Client: The target is a GntR family transcriptional regulator from Nosocomiicoccus.

Target sequence: MFDLRFSKDTPIYEQLIDHIKEMIIKQVLLPDEKMPSVRALAGQLTISPNTIQKAYGELEQQGYIYSIPGKGSYVQEMADDTQNNQYIKELYGSFNRVVLELLHMNETKEDIKRAVDRCEV

Starting minibinder: GRRRRRRRRRLAAEARAMQILIFLLLMIFLDQILAALEEKRRANGGGDPEVDEQIRAVEEFERRAYERFEEFLRQQ

Predicted structure:
């Protein structure tokens, strides 16, 4: 049984994003399954196509769906712990940006590596 | 033949995802309706029988929709 929780304090498109993510993680929406077109889905419930398109765009940016030009959007296959994997990718992206800034400020890779070695868990 | 079967399978898969997303949107809309009714009940000082009946009807519709959706998923 799904335990879908809906909140009146959250915008509709954010709720749609969150619940689609849940359906993908729980494999209710199957990997490589074709998502309905924005227009078709909007027509079914008289909802703004812009709301659905915004949700699909965010899902794609976060890596939960992918698009094939001329064909539509599809559910992205996720590894176990997919949410942690996405978060880890985002952390490495931020880390890379900081490292590049340090190198631009004439810090050496050796000092940056040493800083990593000093980190404690 | 084979082309017709591939197209039919693709259309069935698109229909499946469509049903899932329609259910999600329906639940979101029903929650919005319940929130508005609960606000109306609070504004009326509580104990408004007409509003209470409307809330019960929406909640029963929501429960039935969940049951139908769970059955749909079991058939997959």

Consultant: Every structure and binding outcome here comes from computational prediction, not measurement.

Client: What does Asp31Glu do? Binder Asp31, in the first helix, rests against target Phe6.

Consultant: It scores above the starting design and becomes the parent sequence. Glu31 keeps the Phe6 contact, and binder Phe29 now meets target Ile12. The extra methylene may let the side chain reach this loop more comfortably.

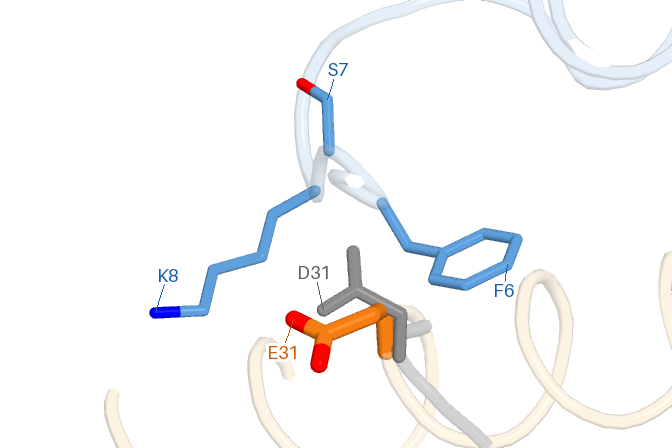
Asp31Glu beside target Phe6, Ser7 and Lys8, with the old side chain gray, the new one orange and target residues blue. In every panel, a dashed line is a polar contact in that particular model; the text goes by what most predictions agree on, which may be fewer bonds.

Client: And Gly1Ser+Met27Leu? Binder Gly1 has no lasting contact, while Met27 lies against target Phe6.

Consultant: This mutant scores below the parent sequence. Ser1 stays free and Leu27 still meets Phe6, but binder Tyr66 loses a hydrogen bond to the target Phe2 backbone. Branched leucine may fit less easily than flexible methionine, though neither swap is tested alone.

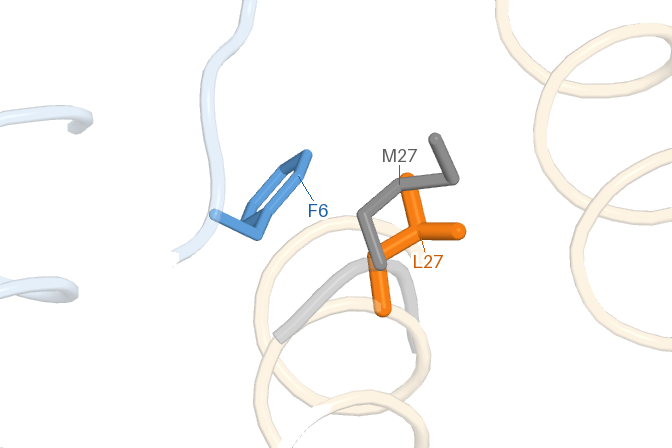
Met27Leu next to target Phe6.

Client: What about Leu21Ile+Ile28Leu? Binder Leu21 sits among target Ile20, Pro36, Leu41 and Tyr56, and Ile28 touches target Phe6, Ile12 and Gln15.

Consultant: The pair scores below the parent sequence. Ile21 loses target Tyr56, and Leu28 trades target Ile12 for Leu16. Both swaps preserve size and hydrophobicity, so branching probably matters at one or both sites.

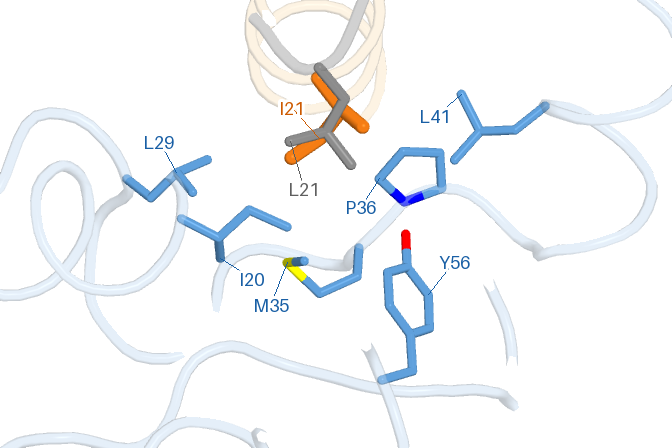
Leu21Ile among target Ile20, Pro36, Leu41 and Tyr56.

Client: How does Ala17Val+Ile22Val fare? Binder Ala17 touches target Glu33, and Ile22 touches target Gln44 and Leu45.

Consultant: It scores above the parent sequence, and both swaps carry forward. Val17 adds target Leu29 and Met35, while Val22 keeps its partners. Filling the hydrophobic space alanine left open is a plausible reason, but the credit belongs to the pair.

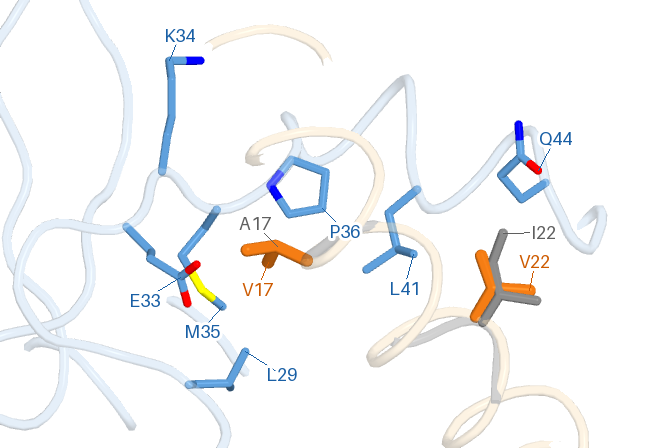
Ala17Val+Ile22Val with target Leu29, Glu33, Met35 and Gln44.

Client: What happens with Ile28Trp, where the binder's isoleucine meets target Phe6, Ile12 and Gln15?

Consultant: That falls far below the parent sequence. Trp28 keeps Phe6 and Ile12 but exchanges Gln15 for target Ile47, and binder Ala35 leaves target Lys8. The indole ring is probably too bulky for the helix to sit properly.

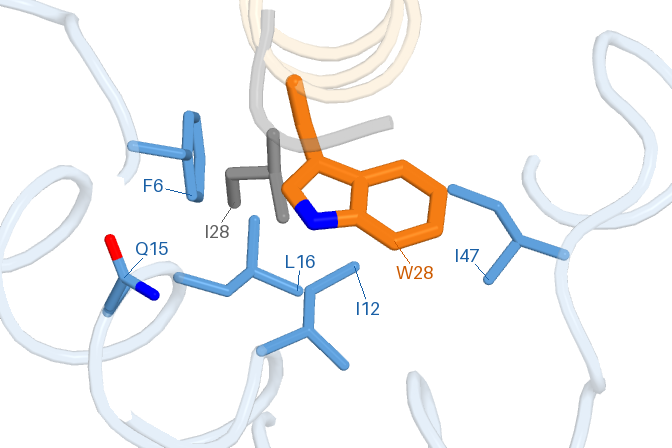
Ile28Trp among target Phe6, Ile12, Gln15 and Ile47.

Client: And Phe23Ile? Binder Phe23 only grazes target Leu4 and Phe6.

Consultant: The mutant scores below the parent sequence. Ile23 holds no stable contact, and binder Tyr66 loses a hydrogen bond to the target Leu4 backbone. The ring may help support the target's N-terminal stretch despite its light touch.

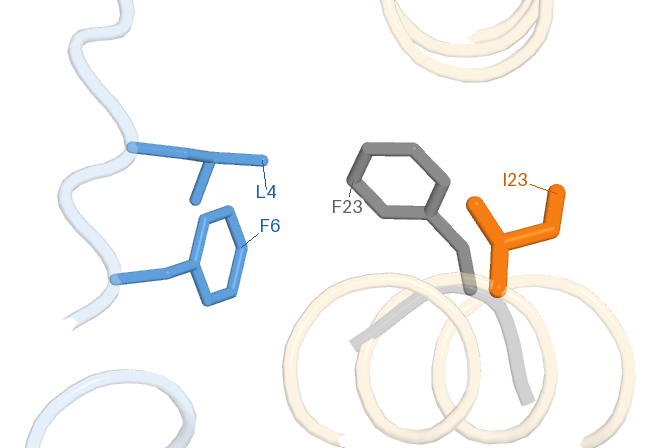
Phe23Ile near target Leu4 and Phe6.

Client: What about Leu24Ile? Binder Leu24 contacts target Phe6, His19 and Met23.

Consultant: It scores about level with the parent sequence and is not kept. Ile24 retains His19 and Met23 and picks up target Ile20 in place of Phe6. One hydrophobic contact may simply compensate for the other.

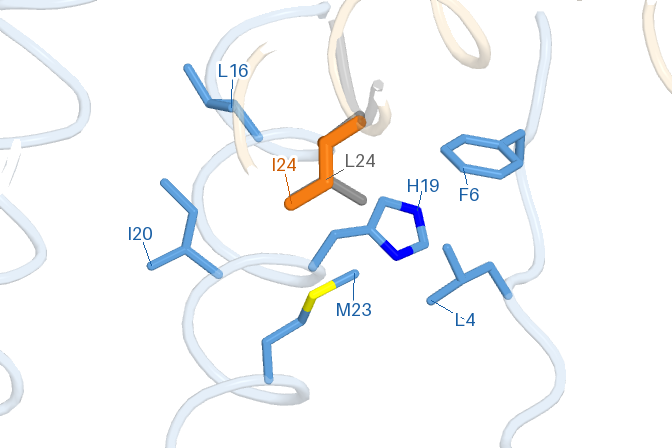
Leu24Ile with target Phe6, His19, Ile20 and Met23.

Client: Next is Ile28Glu+Glu38Gln. Binder Ile28 lies against target Phe6, Ile12 and Gln15, and Glu38 forms a salt bridge with target Lys8.

Consultant: This scores far below the parent sequence, with no reliable binding arrangement predicted. Burying a carboxylate among hydrophobic residues is likely costly, and neutral glutamine cannot form the salt bridge. Their separate effects are unknown.

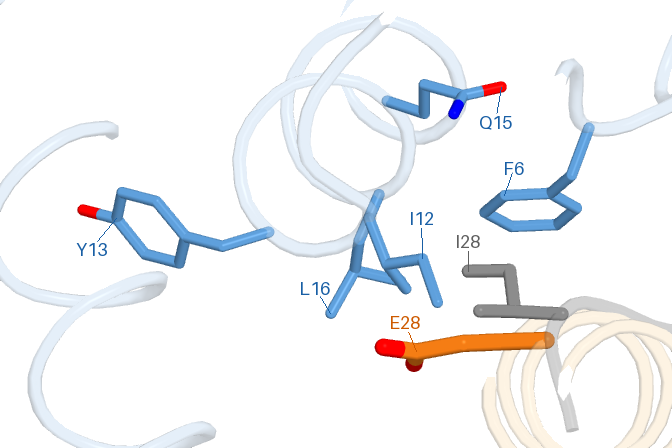
Ile28Glu near target Phe6, Ile12, Gln15 and Leu16.

Client: How about Phe23Tyr+Ile28Asn? Binder Phe23 brushes target Leu4 and Phe6, and Ile28 still occupies the site by target Phe6, Ile12 and Gln15.

Consultant: The result is far below the parent sequence. Tyr23 meets target Leu4, while Asn28 touches target Phe6 and Leu16 and hydrogen-bonds to the Ile12 backbone. That bond may not repay burying a polar amide, although Tyr23 could also contribute.

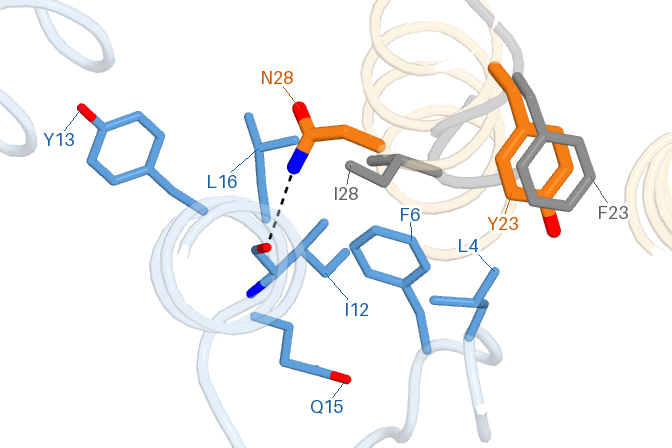
Phe23Tyr+Ile28Asn with target Leu4, Phe6, Ile12 and Leu16.

Client: And Val22Phe+Glu70Lys? Binder Val22 touches target Gln44 and Leu45, and Glu70, in the second helix, skims target Met1 and Phe2.

Consultant: The score is essentially unchanged, so the parent sequence stays. Phe22 keeps the same partners, and Lys70 finds no lasting one. Both positions seem to be tolerant edge sites, unless their effects cancel.

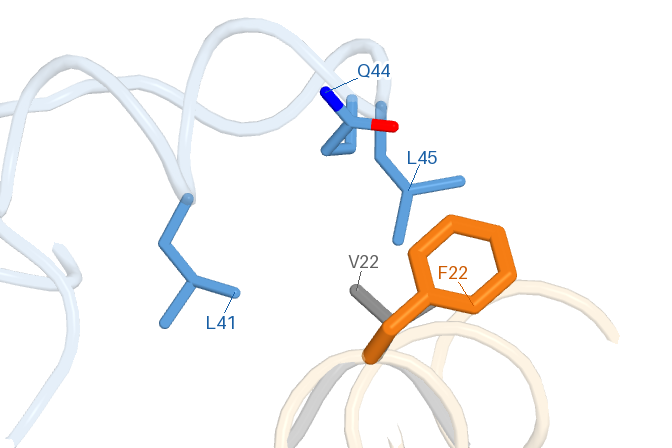
Val22Phe beside target Leu41, Gln44 and Leu45.

Client: What does Ala35Gly do? Binder Ala35 rests on target Lys8.

Consultant: It scores above the parent sequence and replaces it. Gly35 hardly reaches Lys8, but binder Gln32 gains hydrogen bonds to the backbone of target Ser7, Lys8 and Thr10. Glycine usually destabilizes a helix, yet removing the methyl may let this loop settle closer.

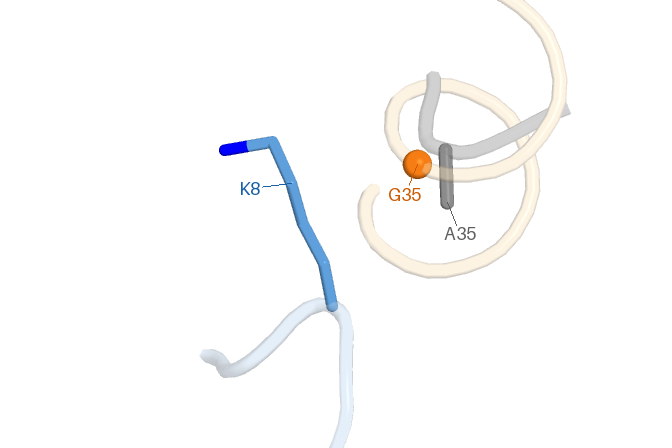
Ala35Gly next to target Lys8.

Client: What about Leu34Trp? Binder Leu34 makes only glancing contact with target Lys8.

Consultant: This one scores on a par with the parent sequence and is set aside. Trp34 lies against Lys8, but binder Glu31 loses its salt bridge to that lysine, and Gln32 its bond to target Thr10. The gain and losses may balance.

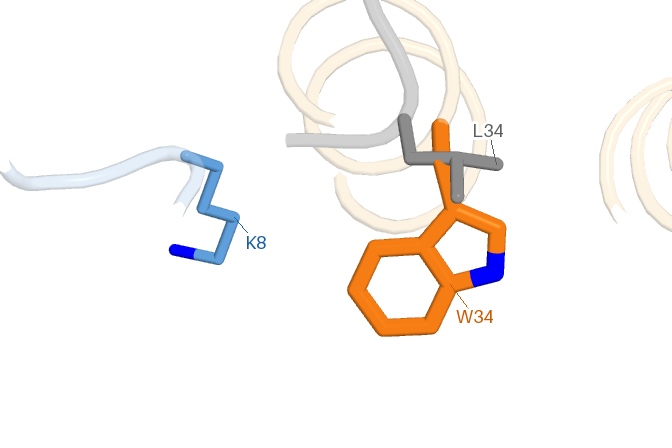
Leu34Trp beside target Lys8.

Client: And Gly35Leu, where the binder's glycine scarcely touches target Lys8?

Consultant: It comes in below the parent sequence. Leu35 presses on Lys8, while binder Gln32 loses its bonds to the target Ser7 and Thr10 backbone. With glycine ahead of both alanine and leucine, the loop appears to need room here.

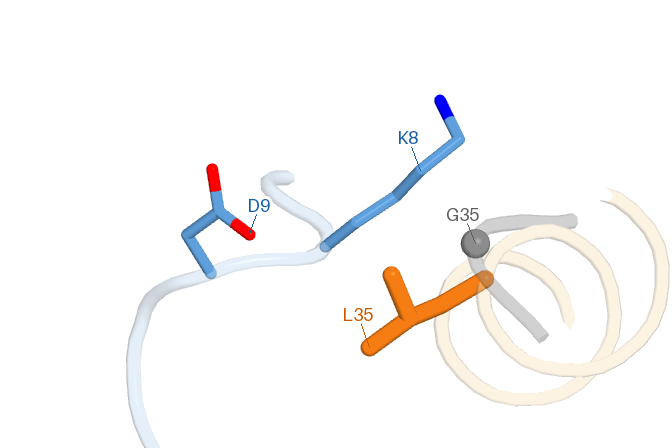
Gly35Leu near target Lys8 and Asp9.

Client: How does Met18Val do? Binder Met18 spans target Pro36, Ala40, Leu41 and Gln44.

Consultant: The mutant scores below the parent sequence. Of those partners, Val18 retains only Pro36. A short, branched side chain presumably cannot reach along the target helix as methionine does.

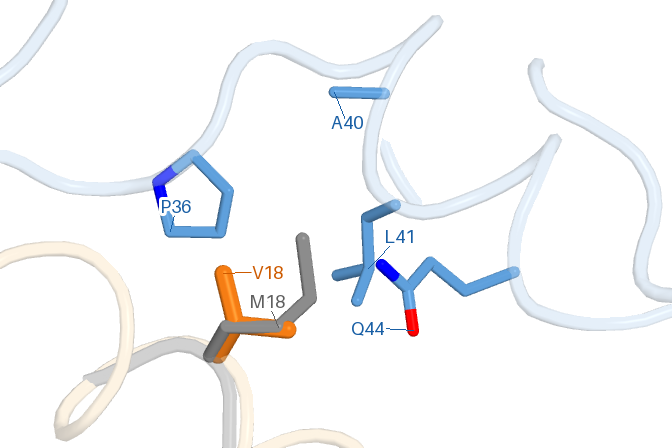
Met18Val with target Pro36, Ala40, Leu41 and Gln44.

Client: What about Leu21Glu+Val22Ile? Binder Leu21 nestles among target Ile20, Met35, Pro36 and Leu41, and Val22 touches target Gln44.

Consultant: It scores far below the parent sequence, and the prediction finds no dependable placement. Earlier designs accommodated Ile22, so the likelier cause is Glu21 bringing a charge into a hydrophobic pocket.

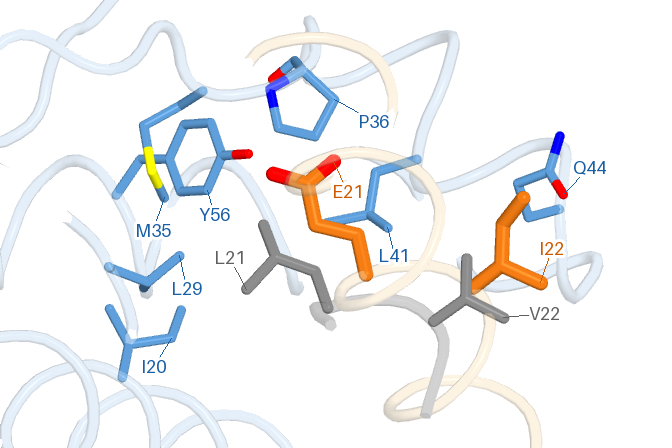
Leu21Glu+Val22Ile laid onto the earlier design's pose, near target Ile20, Pro36, Leu41 and Gln44.

Client: And Leu24Met+Leu34Phe? Binder Leu24 meets target Phe6, His19 and Met23, while Leu34 grazes target Lys8.

Consultant: Together they land far below the parent sequence. Met24 gives up Phe6 for target Leu16 and Ile20, Phe34 has no stable partner, and binder Glu31 loses its salt bridge to Lys8. Similar losses were tolerated with Ile24 and Trp34, so the contacts do not explain so large a drop.

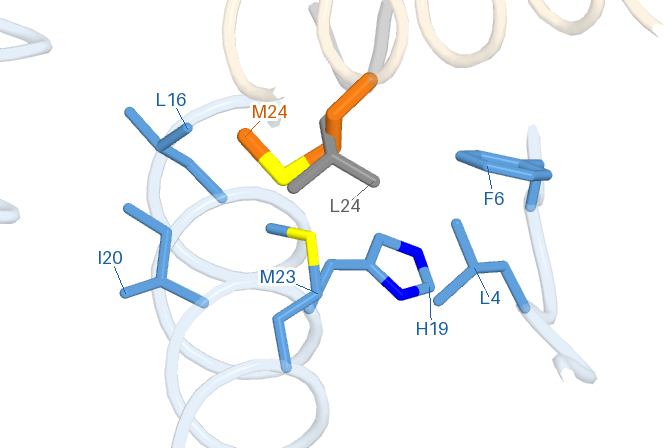
Leu24Met among target Phe6, Leu16, His19, Ile20 and Met23.

Client: What happens with Met18Leu+Ile20Trp? Binder Met18 covers target Pro36, Ala40, Leu41 and Gln44, and binder Ile20 touches target Leu29.

Consultant: This scores below the parent sequence. Trp20 shifts to target Phe2, Met23 and Val28, and Leu18 keeps only Pro36. The resemblance to Val18 suggests that lost reach matters again, though the tryptophan's effect is not isolated.

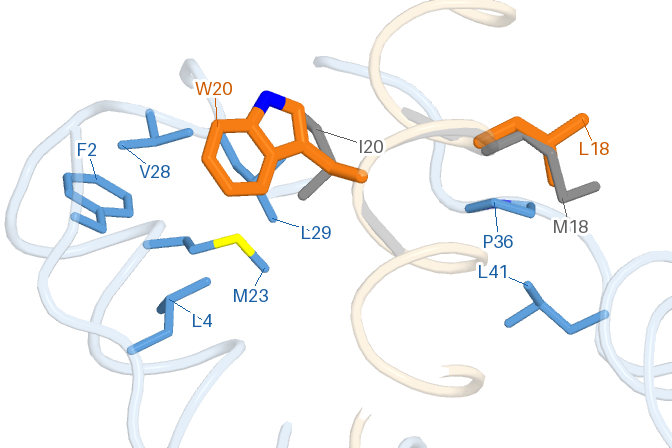
Met18Leu+Ile20Trp with target Phe2, Met23, Val28, Leu29 and Pro36.

Client: How about Ala13Arg+Glu62Gln? Binder Ala13 is just within reach of target Glu33, and Glu62, in the second helix, has no regular partner.

Consultant: The pair scores above the parent sequence and is carried forward. Neither new residue holds a target contact, though binder Leu25 gains target Ile47, and Glu31 gains packing against target Ser7 and Lys8. Both swaps make the binder more positive, which might suit nearby acidic residues such as Glu33, but direct contacts give no explanation.

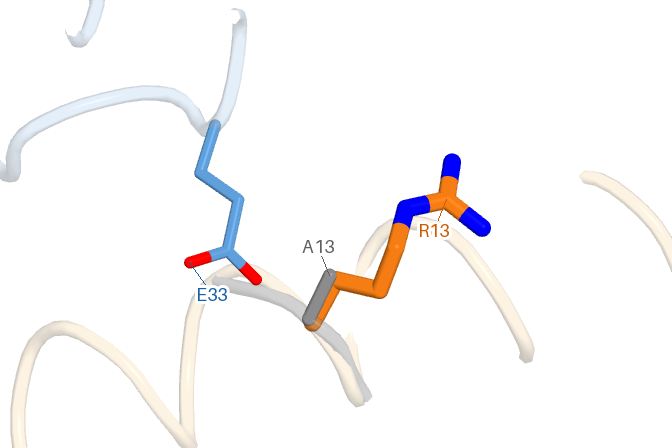
Ala13Arg near target Glu33.

Client: And Leu21Glu+Met27Gln? Binder Leu21 contacts target Ile20, Pro36 and Leu41, and Met27 leans on target Phe6.

Consultant: It scores far below the parent sequence, without a trustworthy predicted complex. Both swaps put polar groups against hydrophobic surfaces. Glu21 has now accompanied this result with different companion swaps, which points to the buried charge, although Gln27 may add to it.

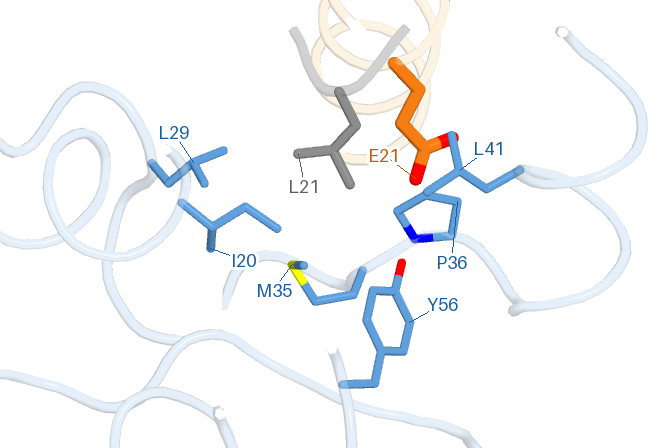
Leu21Glu laid onto the earlier design's pose, among target Ile20, Pro36 and Leu41.

Client: Which design comes out best?

Consultant: The one carrying Ala13Arg+Ala17Val+Ile22Val+Asp31Glu+Ala35Gly+Glu62Gln. It scores far above the starting design, with a confidently predicted interface.

Final sequence: GRRRRRRRRRLAREARVMQILVFLLLMIFLEQILGALEEKRRANGGGDPEVDEQIRAVEEFQRRAYERFEEFLRQQ

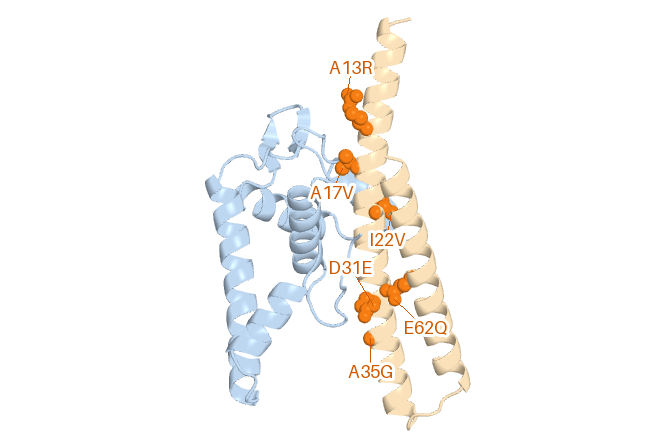
The whole final complex, with the target pale blue, the binder pale orange and side chains that differ from the start as orange spheres.

Client: So what does this target want from a binder?

Consultant: The predictions favor a hydrophobic face along the binder's first helix. Leu21 sits against target Ile20, Pro36 and Leu41, Leu25 against target Leu16, Leu41, Leu45 and Ile47, and Ile28 against target Phe6, Ile12, Gln15 and Leu16. Position 18 favors methionine's reach, and Val17, adopted with Val22, fills space by target Leu29 and Met35. Position 24 takes leucine or isoleucine, Phe23 is preferred to isoleucine, and position 22 seems to accept varied hydrophobic sizes.

Near the target's Lys8 loop, the predictions favor Glu31 and room at position 35, with binder Glu38 pairing with that lysine and Gln32 bonding to the target Thr10 backbone. Binder Arg16 pairs with target Glu33, and in the second helix Tyr66, Phe69 and Leu73 cover target Phe2, Leu4, Met23 and Val28, though these four positions were never varied.

The predictions argue against charge at binder position 21, polar or very bulky side chains at 28, shorter branched ones at 18, and bulk at 35.